The target is the CRISPR type III-B/RAMP module-associated protein Cmr5 from Betaproteobacteria.

Target sequence: MSVTKRVDYAGCARRHFKDAGKLHQSGGHANAGQLYGFSVECGLKALLIQSGTPADAEGGIAGEFKEHLPRLTQMIAAMTTLPDGRSASALLAAVPHLGKMHDWKTEHRYWKVAALPRQSLPNWAAAAQEMVNHLDVVKQGSL

Starting minibinder sequence: FNTDGLSDKERARVRRIALRIIERMSKDEALRAIDAYLNFFAAFGDLDADLMEFLREARRRVAQ

Here is the predicted structure of the unmutated complex.
Amino acid sequence: MSVTKRVDYAGCARRHFKDAGKLHQSGGHANAGQLYGFSVECGLKALLIQSGTPADAEGGIAGEFKEHLPRLTQMIAAMTTLPDGRSASALLAAVPHLGKMHDWKTEHRYWKVAALPRQSLPNWAAAAQEMVNHLDVVKQGSL
Amino acid sequence: FNTDGLSDKERARVRRIALRIIERMSKDEALRAIDAYLNFFAAFGDLDADLMEFLREARRRVAQ
Repeated sequence: MSVTKRVDYAGCARRHFKDAGKLHQSGGHANAGQLYGFSVECGLKALLIQSGTPADAEGGIAGEFKEHLPRLTQMIAAMTTLPDGRSASALLAAVPHLGKMHDWKTEHRYWKVAALPRQSLPNWAAAAQEMVNHLDVVKQGSL
Repeated sequence: FNTDGLSDKERARVRRIALRIIERMSKDEALRAIDAYLNFFAAFGDLDADLMEFLREARRRVAQ
């Protein structure tokens, strides 16, 4: 195999979290906030694929799950179980700030800085940290 | 213009999940699961007030 799939949701979740942290520490709060949300979104998609959700030839998740936050979080909370039988409640418990992503939007990348929900940044950072920690735990269990 | 909430079908599914938790999990597992749902939906505020009350009642049934 000479070429790997282009999509790597777990890797992207970790990369976005790391870069968001650097921006956060240097005062780039607007872009840090966006990357925290992308980190959580990628993490959710990684868990869905790991649990058995189909992926295309590039590694991209099935069309019904090509949602952005906050909608993707609501969809997962309304699942009876993940495809591998794992309880959605276990994921919600592992990422206790997941619901705090309710006010994150991809459209924030077009908004004036003054219009962004700056008070939400710590919640988004916490959710992203919890998501990445959870991905690390799941990876260790699968190796 | 409440477009951010769960659909009626999704709300019904969460109610069914809560009933399964009551019926199938140990007391400790059920409390943790219901608390995870309560914590998640608390962030959505009044958008899901009826669902929140349903989850609180489910918790009371599990607790005693």

None of these binders has been made or assayed, and every structure and effect on binding is a prediction.

The first mutant, L6T/I17Y, is expected to be a much weaker binder than the starting design, which serves as the initial baseline. In that design, L6 in the binder's opening loop rests against target Q74, and I17 in helix 1 against target T80. The mutant cannot be placed reliably on the target. Threonine offers less nonpolar surface than leucine and tyrosine needs more room than isoleucine, so either swap could be responsible.

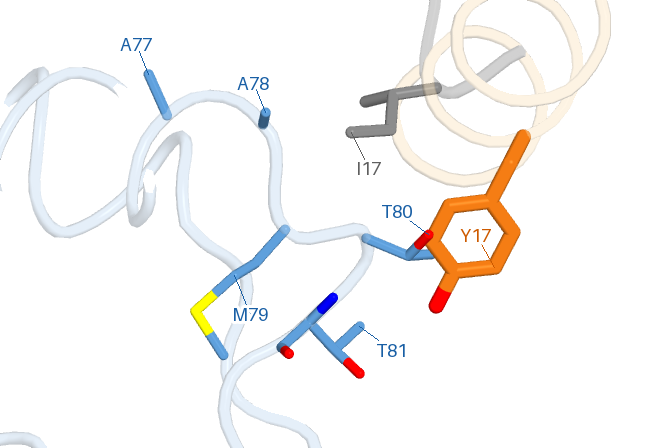
I17Y near target A78, T80 and T81, with the mutant laid onto the earlier pose, the old side chain in gray, the new one in orange and target residues in blue. Throughout, dashed lines are the polar contacts of just the one model drawn; some don't hold up in repeat predictions, and the text doesn't count them.

A43G, in binder helix 2, is expected to enhance affinity. The alanine lies against target G99 and K100, whereas the glycine makes a backbone hydrogen bond to target H102. Removing the methyl group plausibly lets the main chain approach closely enough to form this bond, outweighing glycine's usual cost to helix stability. This mutant becomes the baseline.

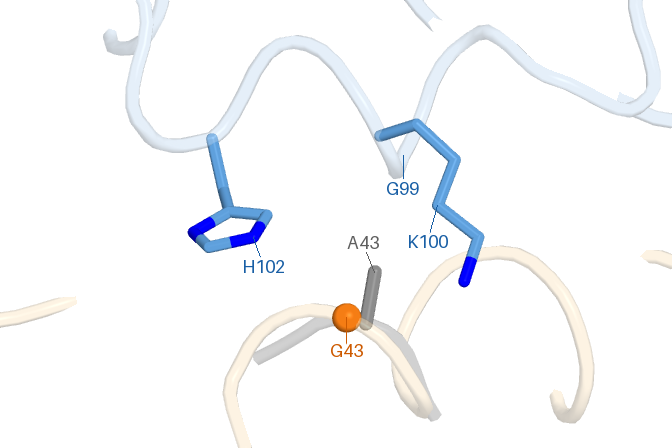
A43G with target G99, K100 and H102.

For V14I/F40H, a large reduction in affinity is expected. Binder V14 in helix 1 contacts target A78, while F40 in helix 2 sits among target T73, A77, L92, L98 and G99. No dependable arrangement of the complex emerges after the swaps. A polar imidazole seems poorly suited to the largely hydrophobic surroundings of F40, although a contribution from V14I cannot be excluded.

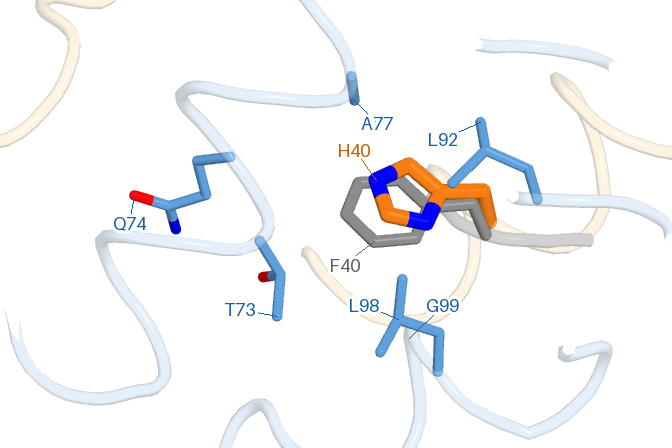
F40H among target T73, A77, L92 and L98, with the mutant laid onto the earlier pose.

V14F is expected to leave affinity about the same. The phenylalanine keeps the contact with target A78 and extends to A77. Around it, contacts are redistributed: binder R13 and I17 meet target A78, E10 leaves it, I17 leaves target T80, and binder A36 shifts from target L92 to S89. The gains and losses appear to cancel, and the baseline retains valine.

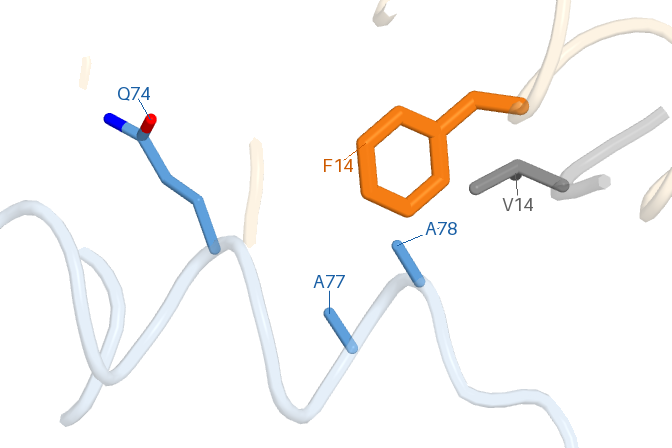
V14F beside target Q74, A77 and A78.

The helix 1 mutant A18T/I21E is expected to be a stronger binder. Neither original residue touches the target consistently, and nor does T18, but E21 grazes target T80, T81 and S87, whose hydroxyl groups are reasonable neighbors for a carboxylate. Binder L6 also gains contact with target A78, V14 with T80, and F40 with Q74. The benefit may come from a better overall seating of the binder and cannot be assigned to either swap alone. Both join A43G in the baseline.

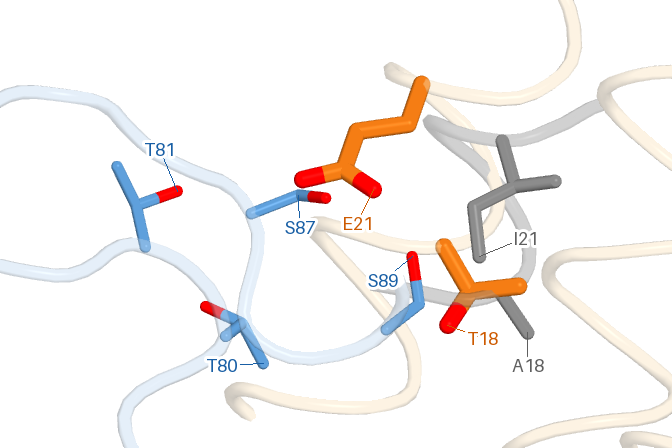
I21E and A18T, with target T80, T81, S87 and S89.

F1Y/F40L is expected to reduce affinity sharply. At the binder's N-terminus, F1 contacts target K105, but the tyrosine finds no lasting partner. At position 40, leucine still reaches target T73, L92 and L98 while giving up Q74, A77 and G99, and binder L6 loses target A78. Hydrophobicity alone may therefore be insufficient where the phenyl ring spans so broad a surface, though F1Y could share the blame.

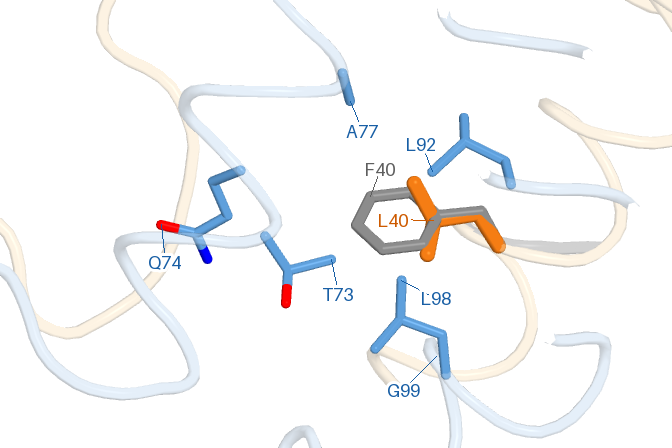
F40L with target T73, Q74, A77, L92, L98 and G99.

A much weaker binder is expected from E10L/F41H. In helix 1, E10 forms a salt bridge with target R71 and touches A78; leucine lies against Q74 and A78 but cannot pair with the arginine. In helix 2, the faint contact of F41 with target A77 disappears with histidine. Binder L6 also loses target Q74 and A78, and V14 loses T80. The missing charge pair is a likely contributor, but this mutant does not isolate it.

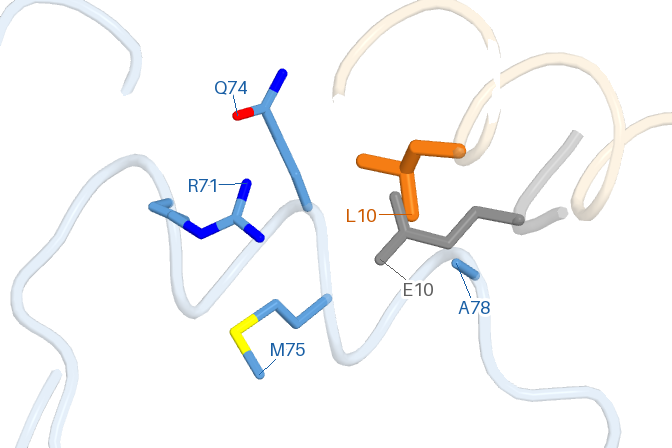
E10L with target R71, Q74, M75 and A78.

L6M, in the opening loop, is expected to reduce affinity. Methionine touches target Q74 and A78 just as leucine does, so the contacts do not explain the difference. The branched, less flexible leucine may simply fit this surface better.

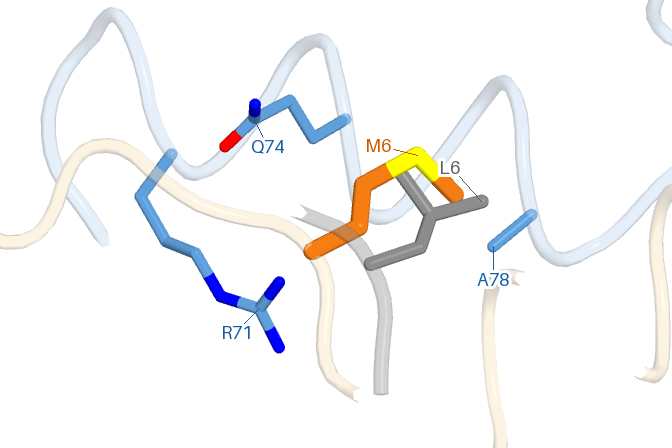
L6M near target R71, Q74 and A78.

With E10F, affinity is expected to fall steeply. Like leucine at this position, the ring contacts target Q74 and A78 and forfeits the salt bridge to R71. Binder A36 gains target S89, but L6 parts from target A78, V14 from T80, and F40 from Q74. Since this swap is made alone, it argues more directly that nonpolar contact cannot replace the glutamate's charge pairing, which may also help position the binder.

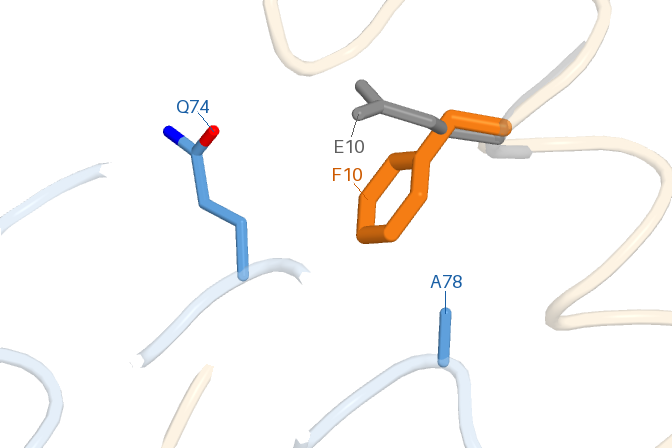
E10F beside target Q74 and A78, with the old binder laid onto the new pose.

L6Q is expected to make a far weaker binder. Leucine's contacts with target Q74 and A78 give way to a glancing approach of the glutamine to R71. Although binder A36 gains target S89, V14 loses target T80, F40 loses Q74, and F44 loses P70. Together with the milder effect of methionine, this suggests that position 6 needs a nonpolar side chain, preferably of leucine's shape.

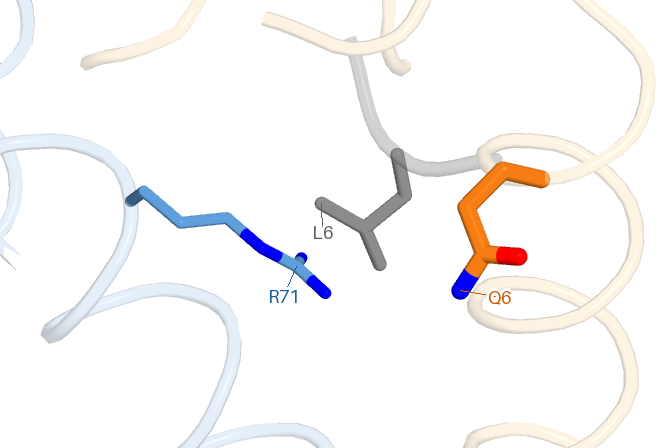
L6Q near target R71, with the old binder laid onto the new pose.

The mutant R13Y/F40D is expected to reduce affinity greatly. In the baseline, R13 of helix 1 donates a hydrogen bond to the backbone of target A78 and lies against M79, while F40 fills its hydrophobic site. The mutant has no credible modelled position on the target. Burying an aspartate beside target L92 and L98 should be costly, and tyrosine may not reproduce the arginine's bond, but the two effects cannot be separated.

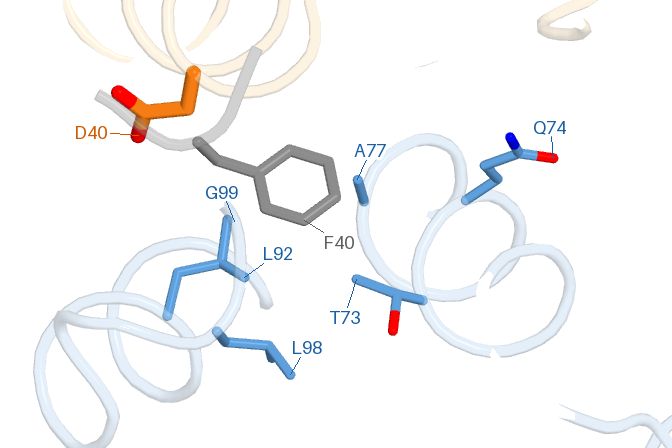
F40D among target T73, A77, L92 and L98.

E21L/F44Y is expected to be a considerably weaker binder. Leucine at position 21 loses the glutamate's light contacts with target T80, T81 and S87. In helix 2, F44 rests against target P70, Q74 and H102; tyrosine keeps Q74 and H102 and hydrogen-bonds to T73, but loses P70. Binder L6, V14 and F40 also relinquish target A78, T80 and Q74, respectively, the same contacts that arrived with A18T/I21E.

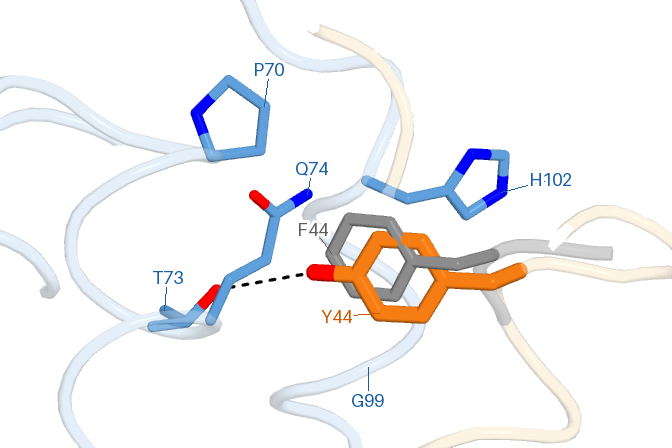
F44Y, from the double mutant, with target P70, T73, Q74 and H102.

On its own, F44Y is expected to reduce affinity, though less severely. The tyrosine again trades contact with target P70 for a hydrogen bond to T73, which apparently does not repay the lost packing or the cost of taking a hydroxyl out of water. The wider loss of contacts seen in the double mutant is absent here, implying that E21L adds to the damage there and that the glutamate is useful.

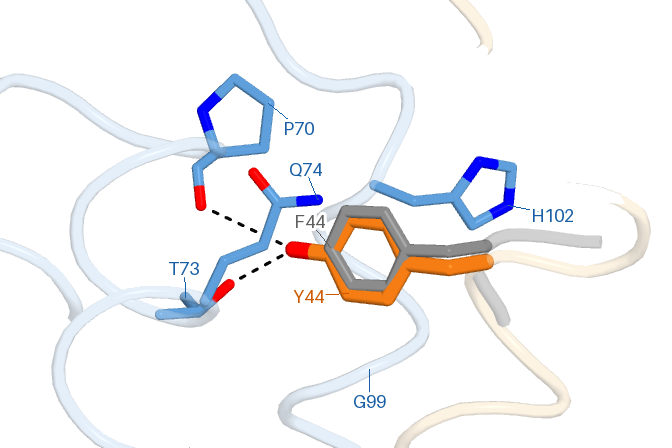
F44Y as a single swap, with target P70, T73, Q74 and H102.

E21Y/A36F is expected to lower affinity substantially. It replaces the glutamate near target T80 and T81, together with a helix 2 alanine that lies against target L92 and A93. The resulting binder cannot be positioned with any certainty. A phenyl ring may not fit where a methyl group already meets the target, but the loss of E21 could matter as well.

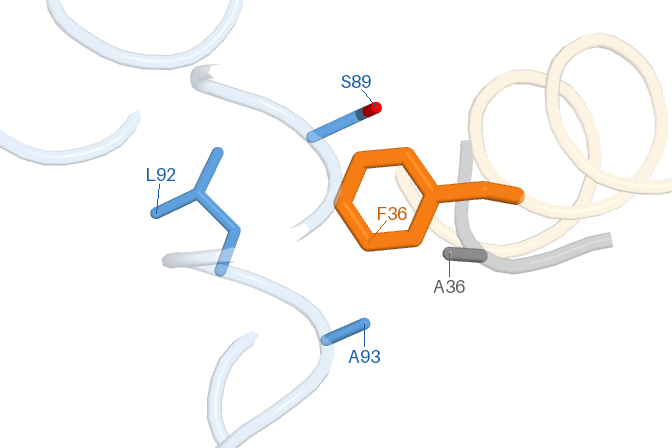
A36F beside target S89, L92 and A93.

V14F, now made on the baseline containing A18T/I21E, is expected to enhance affinity. Phenylalanine contacts target A78 and T80, as valine does, and the changes in partners occur elsewhere. The backbone of binder G5 gains a hydrogen bond to target R71, D48 in helix 3 gains one to target Q74, and A36 moves from target L92 to S89. Binder E10 loses its contact with target A78, and Y37 its bond to the backbone of target A77. The larger ring probably adjusts how the binder sits. Because the same swap was neutral earlier, its value seems to depend on A18T/I21E. It is carried into the baseline.

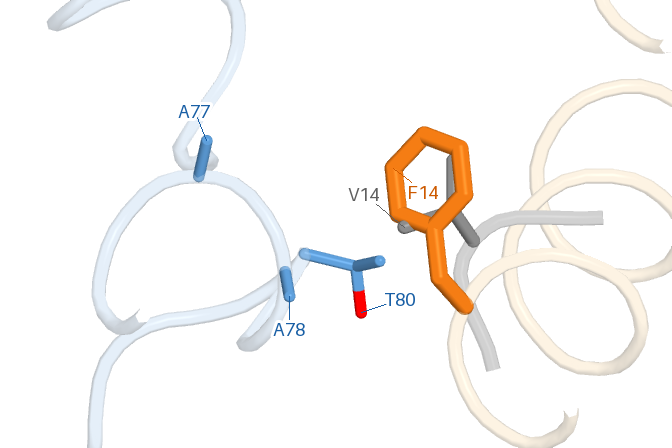
V14F with target A77, A78 and T80.

No appreciable change in affinity is expected from R32K. Neither side chain at this helix 2 position engages the target steadily, and the swap preserves the positive charge. Binder A36 regains contact with target L92 without evident benefit, and the baseline is unchanged.

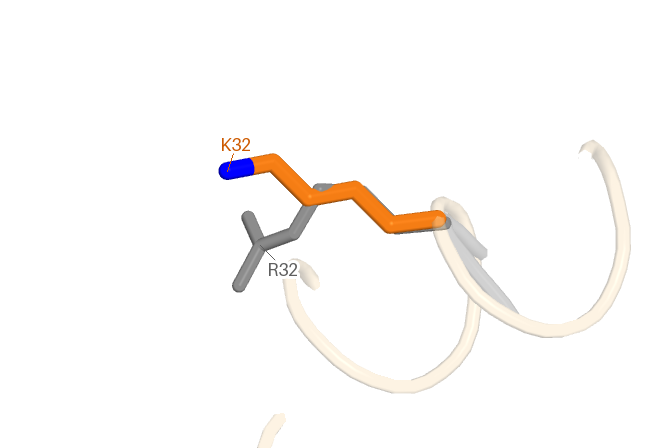
R32K, with no target residue close enough to be drawn.

R24H is expected to give a binder of similar strength. Arginine and histidine at this helix 1 position both stay clear of the target, which probably explains why a change in size and charge has so little effect. The baseline keeps R24.

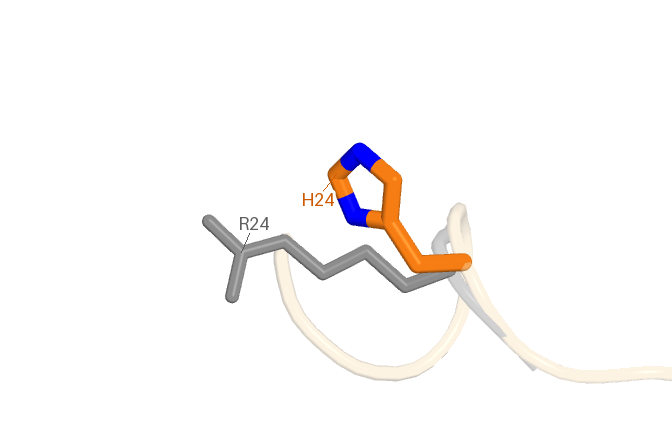
R24H, with no target residue near enough to appear.

G5P/F44E is expected to be a weaker binder. Proline, which has no backbone NH and restricts the opening loop, loses the glycine's hydrogen bond to target R71 and only brushes R71 and Q74. Glutamate at position 44 abandons target P70 and Q74 and scarcely reaches H102, while binder D48 loses its bond to target Q74. Both swaps remove interactions, so their individual shares are unknown.

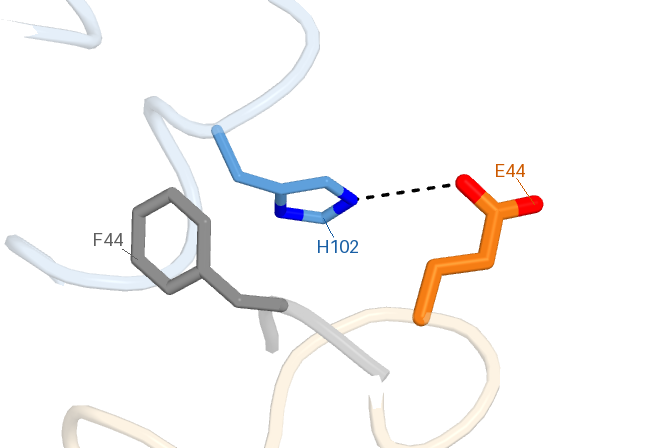
F44E near target H102, with the old binder laid onto the new pose.

The best design overall is V14F/A18T/I21E/A43G. It is expected to be a much stronger binder than the starting design, and its interface is predicted with confidence, including a hydrogen bond from binder E21 to target T81.

Final sequence: FNTDGLSDKERARFRRITLREIERMSKDEALRAIDAYLNFFAGFGDLDADLMEFLREARRRVAQ

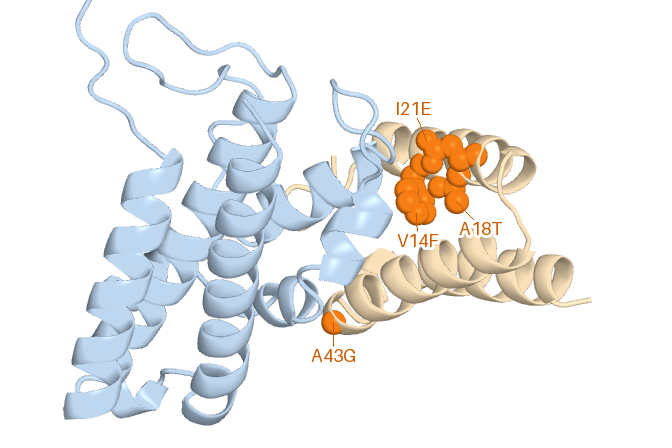
The whole final complex, with the target in pale blue, the binder in pale orange and the side chains that differ from the start as orange spheres.

Against this target, the predictions favor a nonpolar center built on binder helix 2. F40 covers target T73, Q74, A77, L92, L98 and G99, and every mutant replacing it is expected to bind far more weakly, although each also carries a second swap. Position 44 prefers phenylalanine against target P70, Q74 and H102, even over a tyrosine that adds a hydrogen bond. Small residues suit the close approaches: glycine at 43, whose backbone bonds to target H102, and, on less direct evidence, alanine at 36. Binder Y37, against target S89 and L92, and N39, bonded to the backbone of target P96, also contribute contacts but were never varied.

Along the opening loop and helix 1, the predictions favor leucine at 6 against target Q74 and A78, a glutamate at 10 to pair with target R71, and a glutamate at 21 beside the target's T80–T81 loop. Phenylalanine is preferred at 14 once T18 and E21 are present. Binder G5, R13 and I17 are worth retaining for their contacts with target R71, A78 and T80, respectively, though none was changed in isolation, while positions 24 and 32 tolerate the swaps tried. The changes to avoid are polar side chains at 6, 40 or 44, nonpolar replacements for the glutamates at 10 and 21, and probably added bulk where helix 2 lies close to the target.